Scientist: The target is the Stage 0 sporulation protein A homolog from Eubacteriales: MNILTWDGLADIDSFHGERVMIIDDNEINLEVMQTIFNDFGLHTDAFVSGQKALESYQNSEPFSYQFILIDLNLYGMDGYDIAKFIRSADRQDSKEIPIYAVTANLLPSAKMKATECEMNGYVDKPVNYAALLEMIHSVLGV

The starting minibinder is: PETFLERLLRLLVRSKNKEVREPLIEIARSFLEEYGYYGVDFSAFESDDADEDTVEEFLSLFQ

Backbone model:
Amino acid sequence: MNILTWDGLADIDSFHGERVMIIDDNEINLEVMQTIFNDFGLHTDAFVSGQKALESYQNSEPFSYQFILIDLNLYGMDGYDIAKFIRSADRQDSKEIPIYAVTANLLPSAKMKATECEMNGYVDKPVNYAALLEMIHSVLGV
Amino acid sequence: PETFLERLLRLLVRSKNKEVREPLIEIARSFLEEYGYYGVDFSAFESDDADEDTVEEFLSLFQ
Repeated sequence: MNILTWDGLADIDSFHGERVMIIDDNEINLEVMQTIFNDFGLHTDAFVSGQKALESYQNSEPFSYQFILIDLNLYGMDGYDIAKFIRSADRQDSKEIPIYAVTANLLPSAKMKATECEMNGYVDKPVNYAALLEMIHSVLGV
Repeated sequence: PETFLERLLRLLVRSKNKEVREPLIEIARSFLEEYGYYGVDFSAFESDDADEDTVEEFLSLFQ
């Protein structure tokens, strides 16, 4: 255990209602993540279906969603395909929204594929929520 | 200001969904294994809404 580094030893600042999207076909995982994220002040929309997530994105105002987190182990629809659909959308925020993959697979080939799909990075499983919240603060500049 | 563990404790006390309680406790366990324990404020255990079994399971992480 390394107690010389911050992350577990300090307060984590709250967010101020920044809207985020999370996608995972495991309903328990979604509820846990949404519960933690909302407690820290995020406005979290949770989707079990990539199709429903894309519909919500398309119906949202540009720049309303400020961060997207996609579990790559989804039934039916590849999490990489969700990122590609968002990046190809004809709207102002399609290239700007941070999109991160949640995955247990950090092999170089998986990293290469996420880059080809214009994802911004990864979150390793099991999720370290303190580190994830700090990463989101950093990405959003808040 | 609350630490991450103190916020997890508050979530556990407030949670009405028993299916999320065990994952939240496991998140706390993993956090303690990774970062260790520092001066957690346990005042949320005094809430009228606190589920005694959940509080006992959470506190067992510190034994």

Colleague: Every structure and outcome here comes from a computer prediction, with nothing measured in a lab.

Scientist: The first step makes P1H, R10Y and I27F in the binder. What do the old residues touch?

Colleague: Pro1, in a loop, rests on target Asp11. Arg10 in helix 1 forms a salt bridge with target Asp39, and Ile27 in helix 2 lies against target Tyr129. The variant scores far below the starting design, which remains the incumbent. It has no reliable pose, so the cause is unclear.

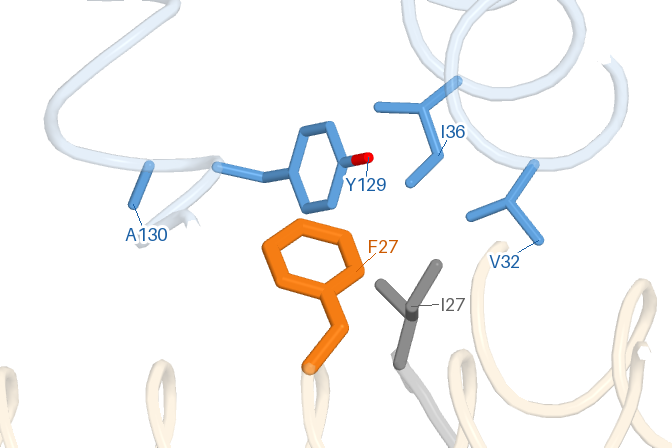
I27F near target Val32, Ile36 and Tyr129, with the old side chain gray, the new one orange and target residues blue. In every panel, a dashed line is a polar contact in that particular model; some don't hold up in repeat predictions, and the text doesn't count them.

Scientist: What about I27K, at that Tyr129 contact, with E33R?

Colleague: Binder Glu33, also in helix 2, has no lasting target contact. The modelled interaction gets much weaker, and the binder cannot be placed with confidence. A charge may be unwelcome against the target's nonpolar surface.

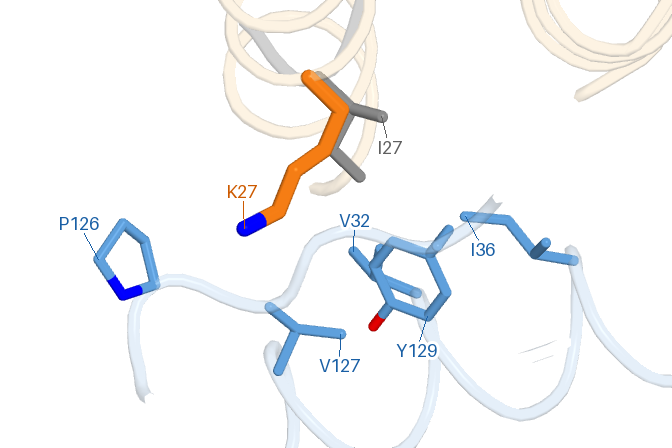
I27K with target Val32, Ile36 and Tyr129.

Scientist: And L24G, E34R and Y38F?

Colleague: In binder helix 2, Leu24 sits on target Ile36 and Glu34 grazes target Asn128. The binder's loop residue Tyr38 meets target Ile3 and Leu9. The set is predicted to destabilize the complex greatly, leaving no dependable pose. Glycine is a suspect, since it removes a hydrophobic side chain and tends to loosen helices.

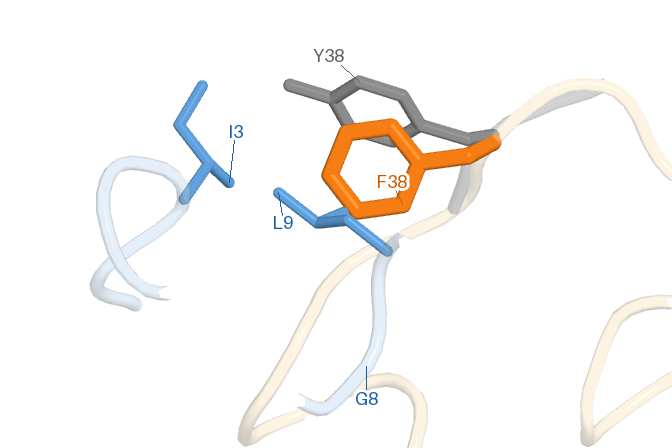
Y38F laid onto the earlier design's pose, with target Ile3, Gly8 and Leu9.

Scientist: Next is I27D with Y35F, both in helix 2.

Colleague: Besides Ile27's contact with target Tyr129, this affects binder Tyr35, which lies against target Asn128 and hydrogen-bonds to it. The pair is expected to reduce affinity, and the pose is again uncertain. The new charge or the missing hydroxyl could be responsible.

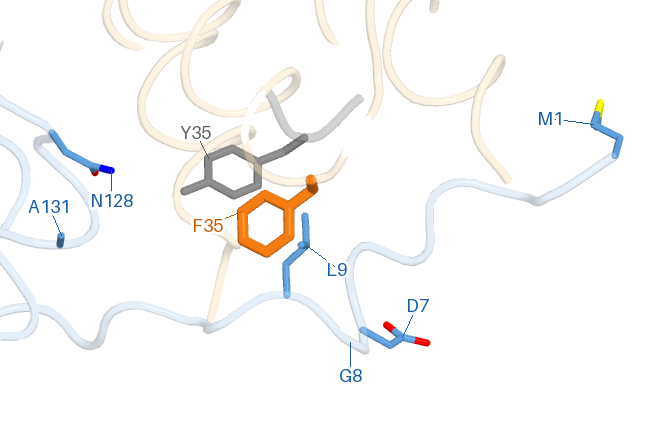
Y35F with target Gly8, Leu9 and Asn128.

Scientist: How do R7N, E33L and E34R fare?

Colleague: Arg7 in binder helix 1 hydrogen-bonds to target Ser14 and leans on target Phe40, while the two glutamates make little or no contact. This scores far below the incumbent, with no trustworthy pose. Asparagine may be too short to replace arginine, though its effect isn't isolated.

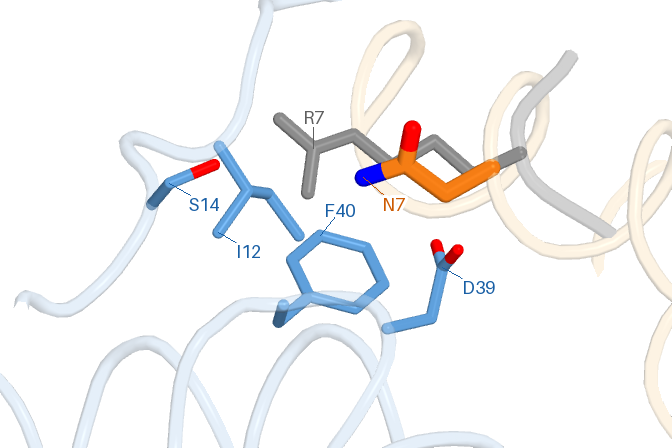
R7N laid onto the earlier design's pose, with target Ser14, Asp39 and Phe40.

Scientist: What does E22A do alone?

Colleague: Binder Glu22, in helix 2, has no steady partner on the target. The modelled interaction gets much stronger, making this the new incumbent. Ala22 has no partner either, but binder Thr3 now meets target Leu9, and binder Phe4 forms a backbone hydrogen bond with target Ala10. The Arg10 salt bridge disappears. The effect looks indirect: alanine may steady the helix, or removing a negative charge may suit this acidic target.

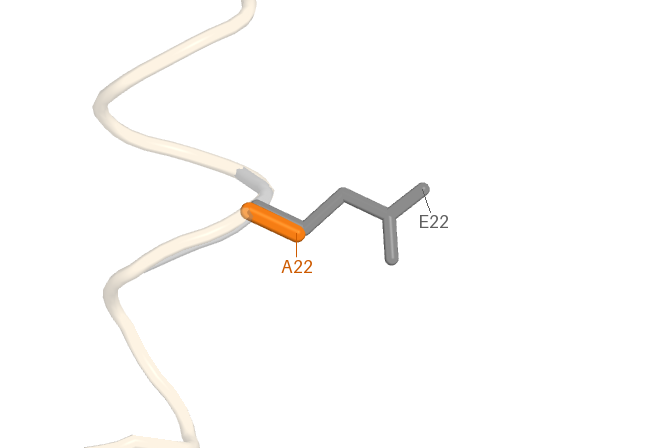
E22A, with no target residue close enough to be drawn.

Scientist: Then come P1G, K18P, Y35H and Y37I.

Colleague: In the incumbent, Pro1 touches target Asp11, and Tyr35 now rests on target Leu9. Binder Lys18 in helix 2 and Tyr37 in a loop lack stable contacts. The combination is predicted to stabilize the complex and is carried forward.

Gly1 only brushes target Asp11, Pro18 stays clear, His35 lies on target Gly8, and Ile37 skims target Leu4. Binder Arg14, Phe31 and Glu34 engage target Asp39, Leu9 and Asn128 respectively, while binder Val20 leaves target Val32. These added contacts may explain the gain, but no single mutation can be credited.

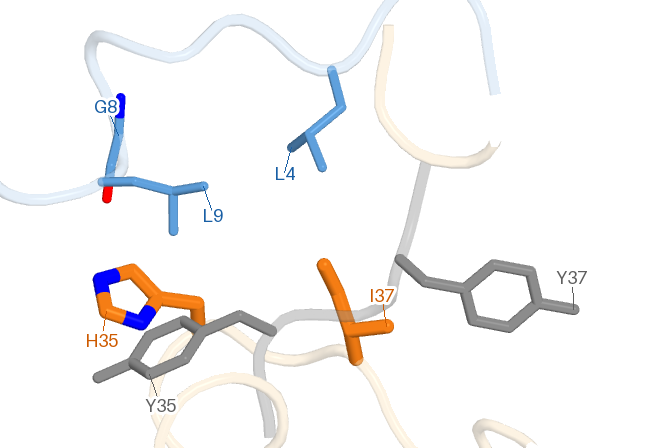
Y35H and Y37I with target Leu4, Gly8 and Leu9.

Scientist: What happens with just L24S, at the contact with target Ile36?

Colleague: It is expected to reduce affinity sharply. Ser24 loses steady contact with the target, and a new hydrogen bond from the binder's Gly1 backbone to target Asp11 doesn't compensate. Serine is probably too small and polar to cover this hydrophobic patch.

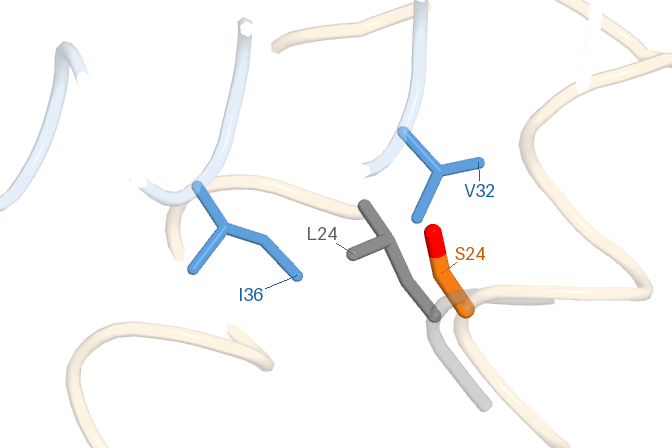
L24S with target Val32 and Ile36.

Scientist: And T3I with N17Y, both in loops?

Colleague: Binder Thr3 lightly touches target Ala10 and Asp11, as binder Asn17 does target Glu31. The result scores well below the incumbent. Ile3 settles on target Trp6 and Leu9, Tyr17 still only grazes Glu31, and the Arg14 salt bridge goes. With other hydrophobic contacts also gained, the contacts don't readily explain so large a drop.

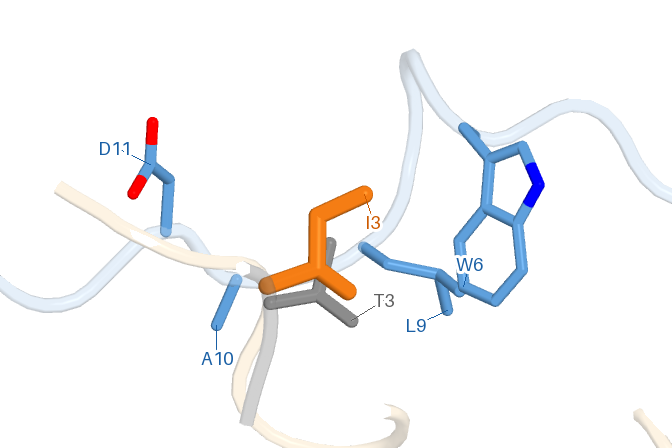
T3I with target Trp6, Leu9, Ala10 and Asp11.

Scientist: How about F4M, L11I, V20K and Q63L?

Colleague: In binder helix 1, Phe4 nestles among target Ile12, Phe40, Tyr129, Ala130 and Leu133, and Leu11 covers target Thr35, Ile36 and Asp39. Val20 in helix 2 meets target Glu31, and the terminal Gln63 brushes target Met1 and Asn2. Together the mutations are predicted to destabilize the complex severely.

Met4 keeps the same neighbours, Ile11 loses Thr35, Lys20 touches target Val32 and hydrogen-bonds to Thr35, and Leu63 finds target Leu4. The Arg14 salt bridge is among the losses elsewhere. Flexible methionine may fill the pocket less well than a ring, but that isn't isolated.

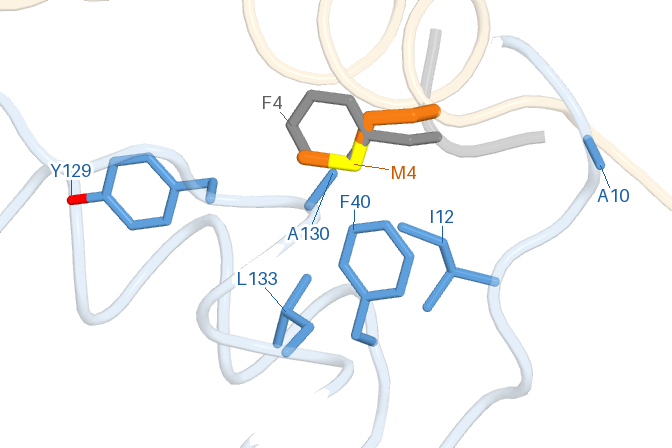
F4M with target Ile12, Phe40, Tyr129, Ala130 and Leu133.

Scientist: What of E2D, L24N and I37M?

Colleague: Binder Glu2, in the opening loop, skims target Asp11 and Ile12. Leu24 sits on target Ile36, and Ile37 grazes target Leu4. The modelled interaction gets weaker. Asp2 stays marginal and Met37 reaches target Ile3 and Trp6, but Asn24 leaves Ile36 and hardly touches target Val32. As with serine, lost hydrophobic cover is a likely cause.

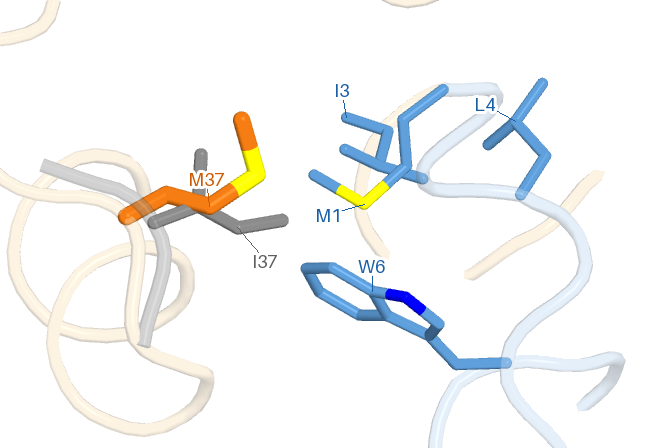
I37M with target Ile3, Leu4 and Trp6.

Scientist: And Y38F by itself?

Colleague: By now this binder loop residue has no persistent target contact. The variant scores about level with the incumbent, which stays. Phe38 makes no steady contact either, so the hydroxyl seems unimportant in this pose.

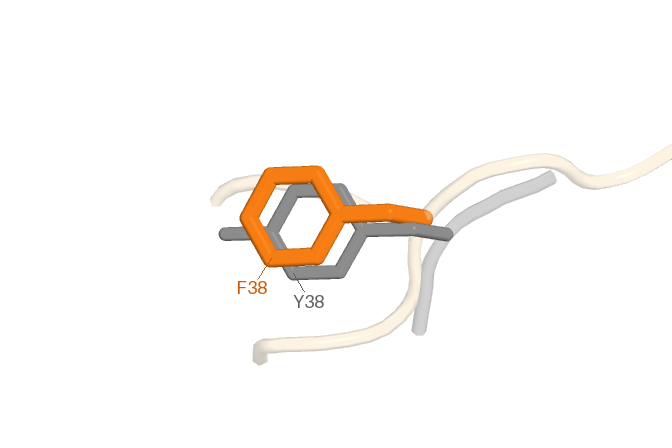
Y38F, with no target residue near enough to be drawn.

Scientist: Next are L8I, R21K and L61Q.

Colleague: Leu8 in binder helix 1 touches target Ile36, while Arg21 in helix 2 and Leu61 in helix 3 have no regular partners. The set is expected to enhance affinity and becomes the incumbent. Ile8 keeps Ile36, and Lys21 and Gln61 remain unengaged. Binder Asn17 and Val20 settle against target Glu31 and Val32, while the Arg14 salt bridge is lost. A subtly closer fit may be the reason.

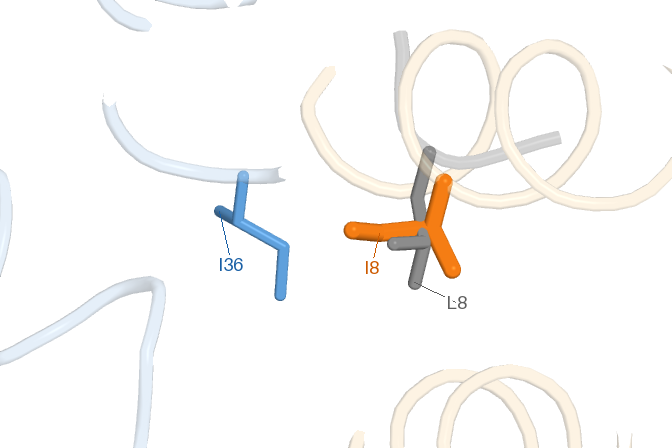
L8I with target Ile36.

Scientist: What about E2P with L24F?

Colleague: Glu2 still only skims target Asp11 and Ile12, and Leu24 rests on target Ile36. This scores above the incumbent and replaces it. Pro2 barely meets Asp11, whereas Phe24 spreads across target Val32, Thr35 and Ile36. The broader nonpolar cover plausibly helps, though removing a negative charge near Asp11 could contribute too.

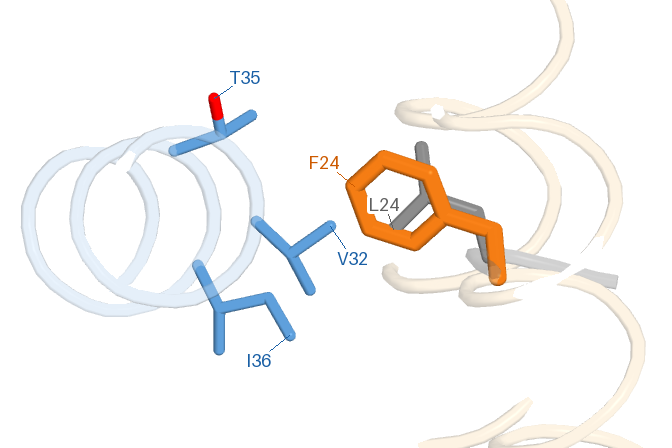
L24F with target Val32, Thr35 and Ile36.

Scientist: How do I8V, I37A, Q61I and F62Y do?

Colleague: Binder Ile8 touches target Ile36. Ile37 and helix 3's Phe62 both lie on target Leu4 and Trp6, and Gln61 brushes Leu4. The modelled interaction becomes far weaker. None of the new side chains holds a steady contact, and binder Glu34 loses its hydrogen bond to target Asn128. Valine and alanine may be too short, and tyrosine's hydroxyl may fit poorly.

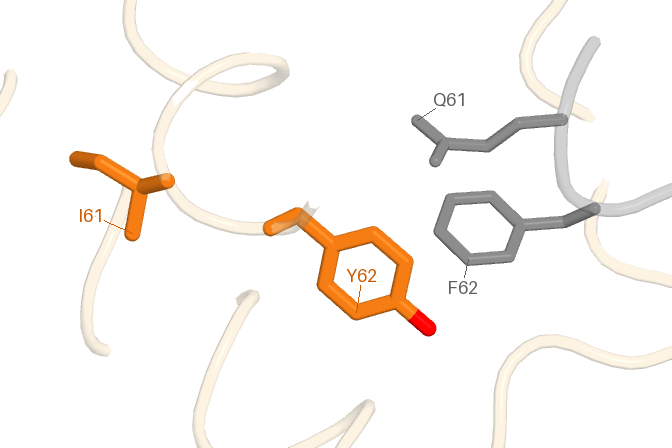
F62Y and Q61I, with the old binder laid onto the new pose and no target residue close enough to be drawn.

Scientist: And I8L, F24Y, L32Q and Q61K?

Colleague: Binder Ile8 and Phe24 share target Ile36, with Phe24 also covering Val32 and Thr35. Leu32 in helix 2 rests on target Trp6, and Gln61 grazes target Leu4. These mutations are predicted to destabilize the complex greatly.

The pose shifts: Leu8 moves to target Phe40, and Tyr24 keeps Ile36 while hydrogen-bonding to target Asp39. Gln32 and Lys61 lack steady contacts. Binder Phe4, Leu5 and Arg7 lose target Leu133, Trp6 and Ser14 respectively. Leucine served at position 8 earlier, so the added polarity at 24 and 32 seems the likelier cause.

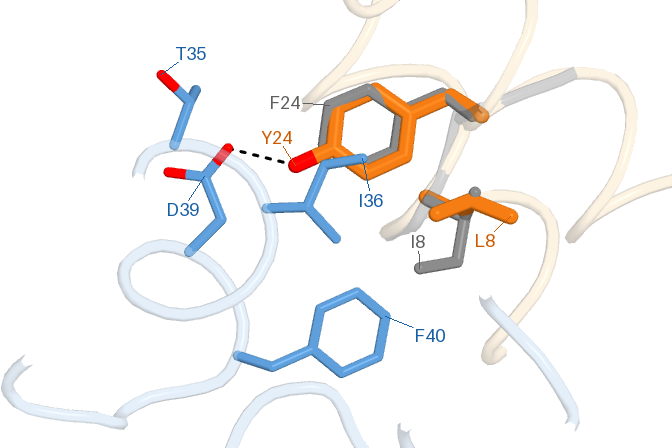
F24Y and I8L, with the old binder laid onto the new pose, beside target Thr35, Ile36, Asp39 and Phe40.

Scientist: Which design is best overall?

Colleague: The incumbent from the E2P and L24F step, which also carries P1G, L8I, K18P, R21K, E22A, Y35H, Y37I and L61Q. It scores far above the start and has a confidently predicted interface.

Its sequence is: GPTFLERILRLLVRSKNPEVKAPFIEIARSFLEEHGIYGVDFSAFESDDADEDTVEEFLSQFQ

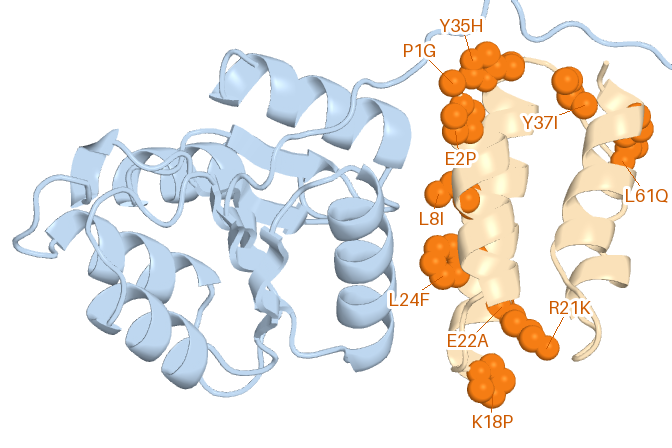
The whole final complex, with the target pale blue, the binder pale orange and side chains that differ from the start as orange spheres.

Scientist: So what does this target want from a binder?

Colleague: The predictions favor broad hydrophobic cover. Binder Phe4 fills the pocket around target Phe40, Tyr129 and Leu133. Binder Ile8, Leu11, Val20 and Phe24 cover the target helix bearing Val32 and Ile36, and binder Ile27 meets Tyr129. Binder Leu5, Phe31, Leu32, Ile37 and Phe62 gather around target Leu4, Trp6 and Leu9.

Polar side chains complete the interface: binder Arg7 pairs with target Ser14 and Asp39, Asn17 with target Glu31, and Glu34 with target Asn128. Away from the interface, alanine is favored over glutamate at binder position 22.

The clearest thing to avoid is a small or polar residue at binder position 24. Charge at 27, polarity at 32 and smaller side chains at 8 or 37 also look unfavorable, though those mutations appear only alongside others.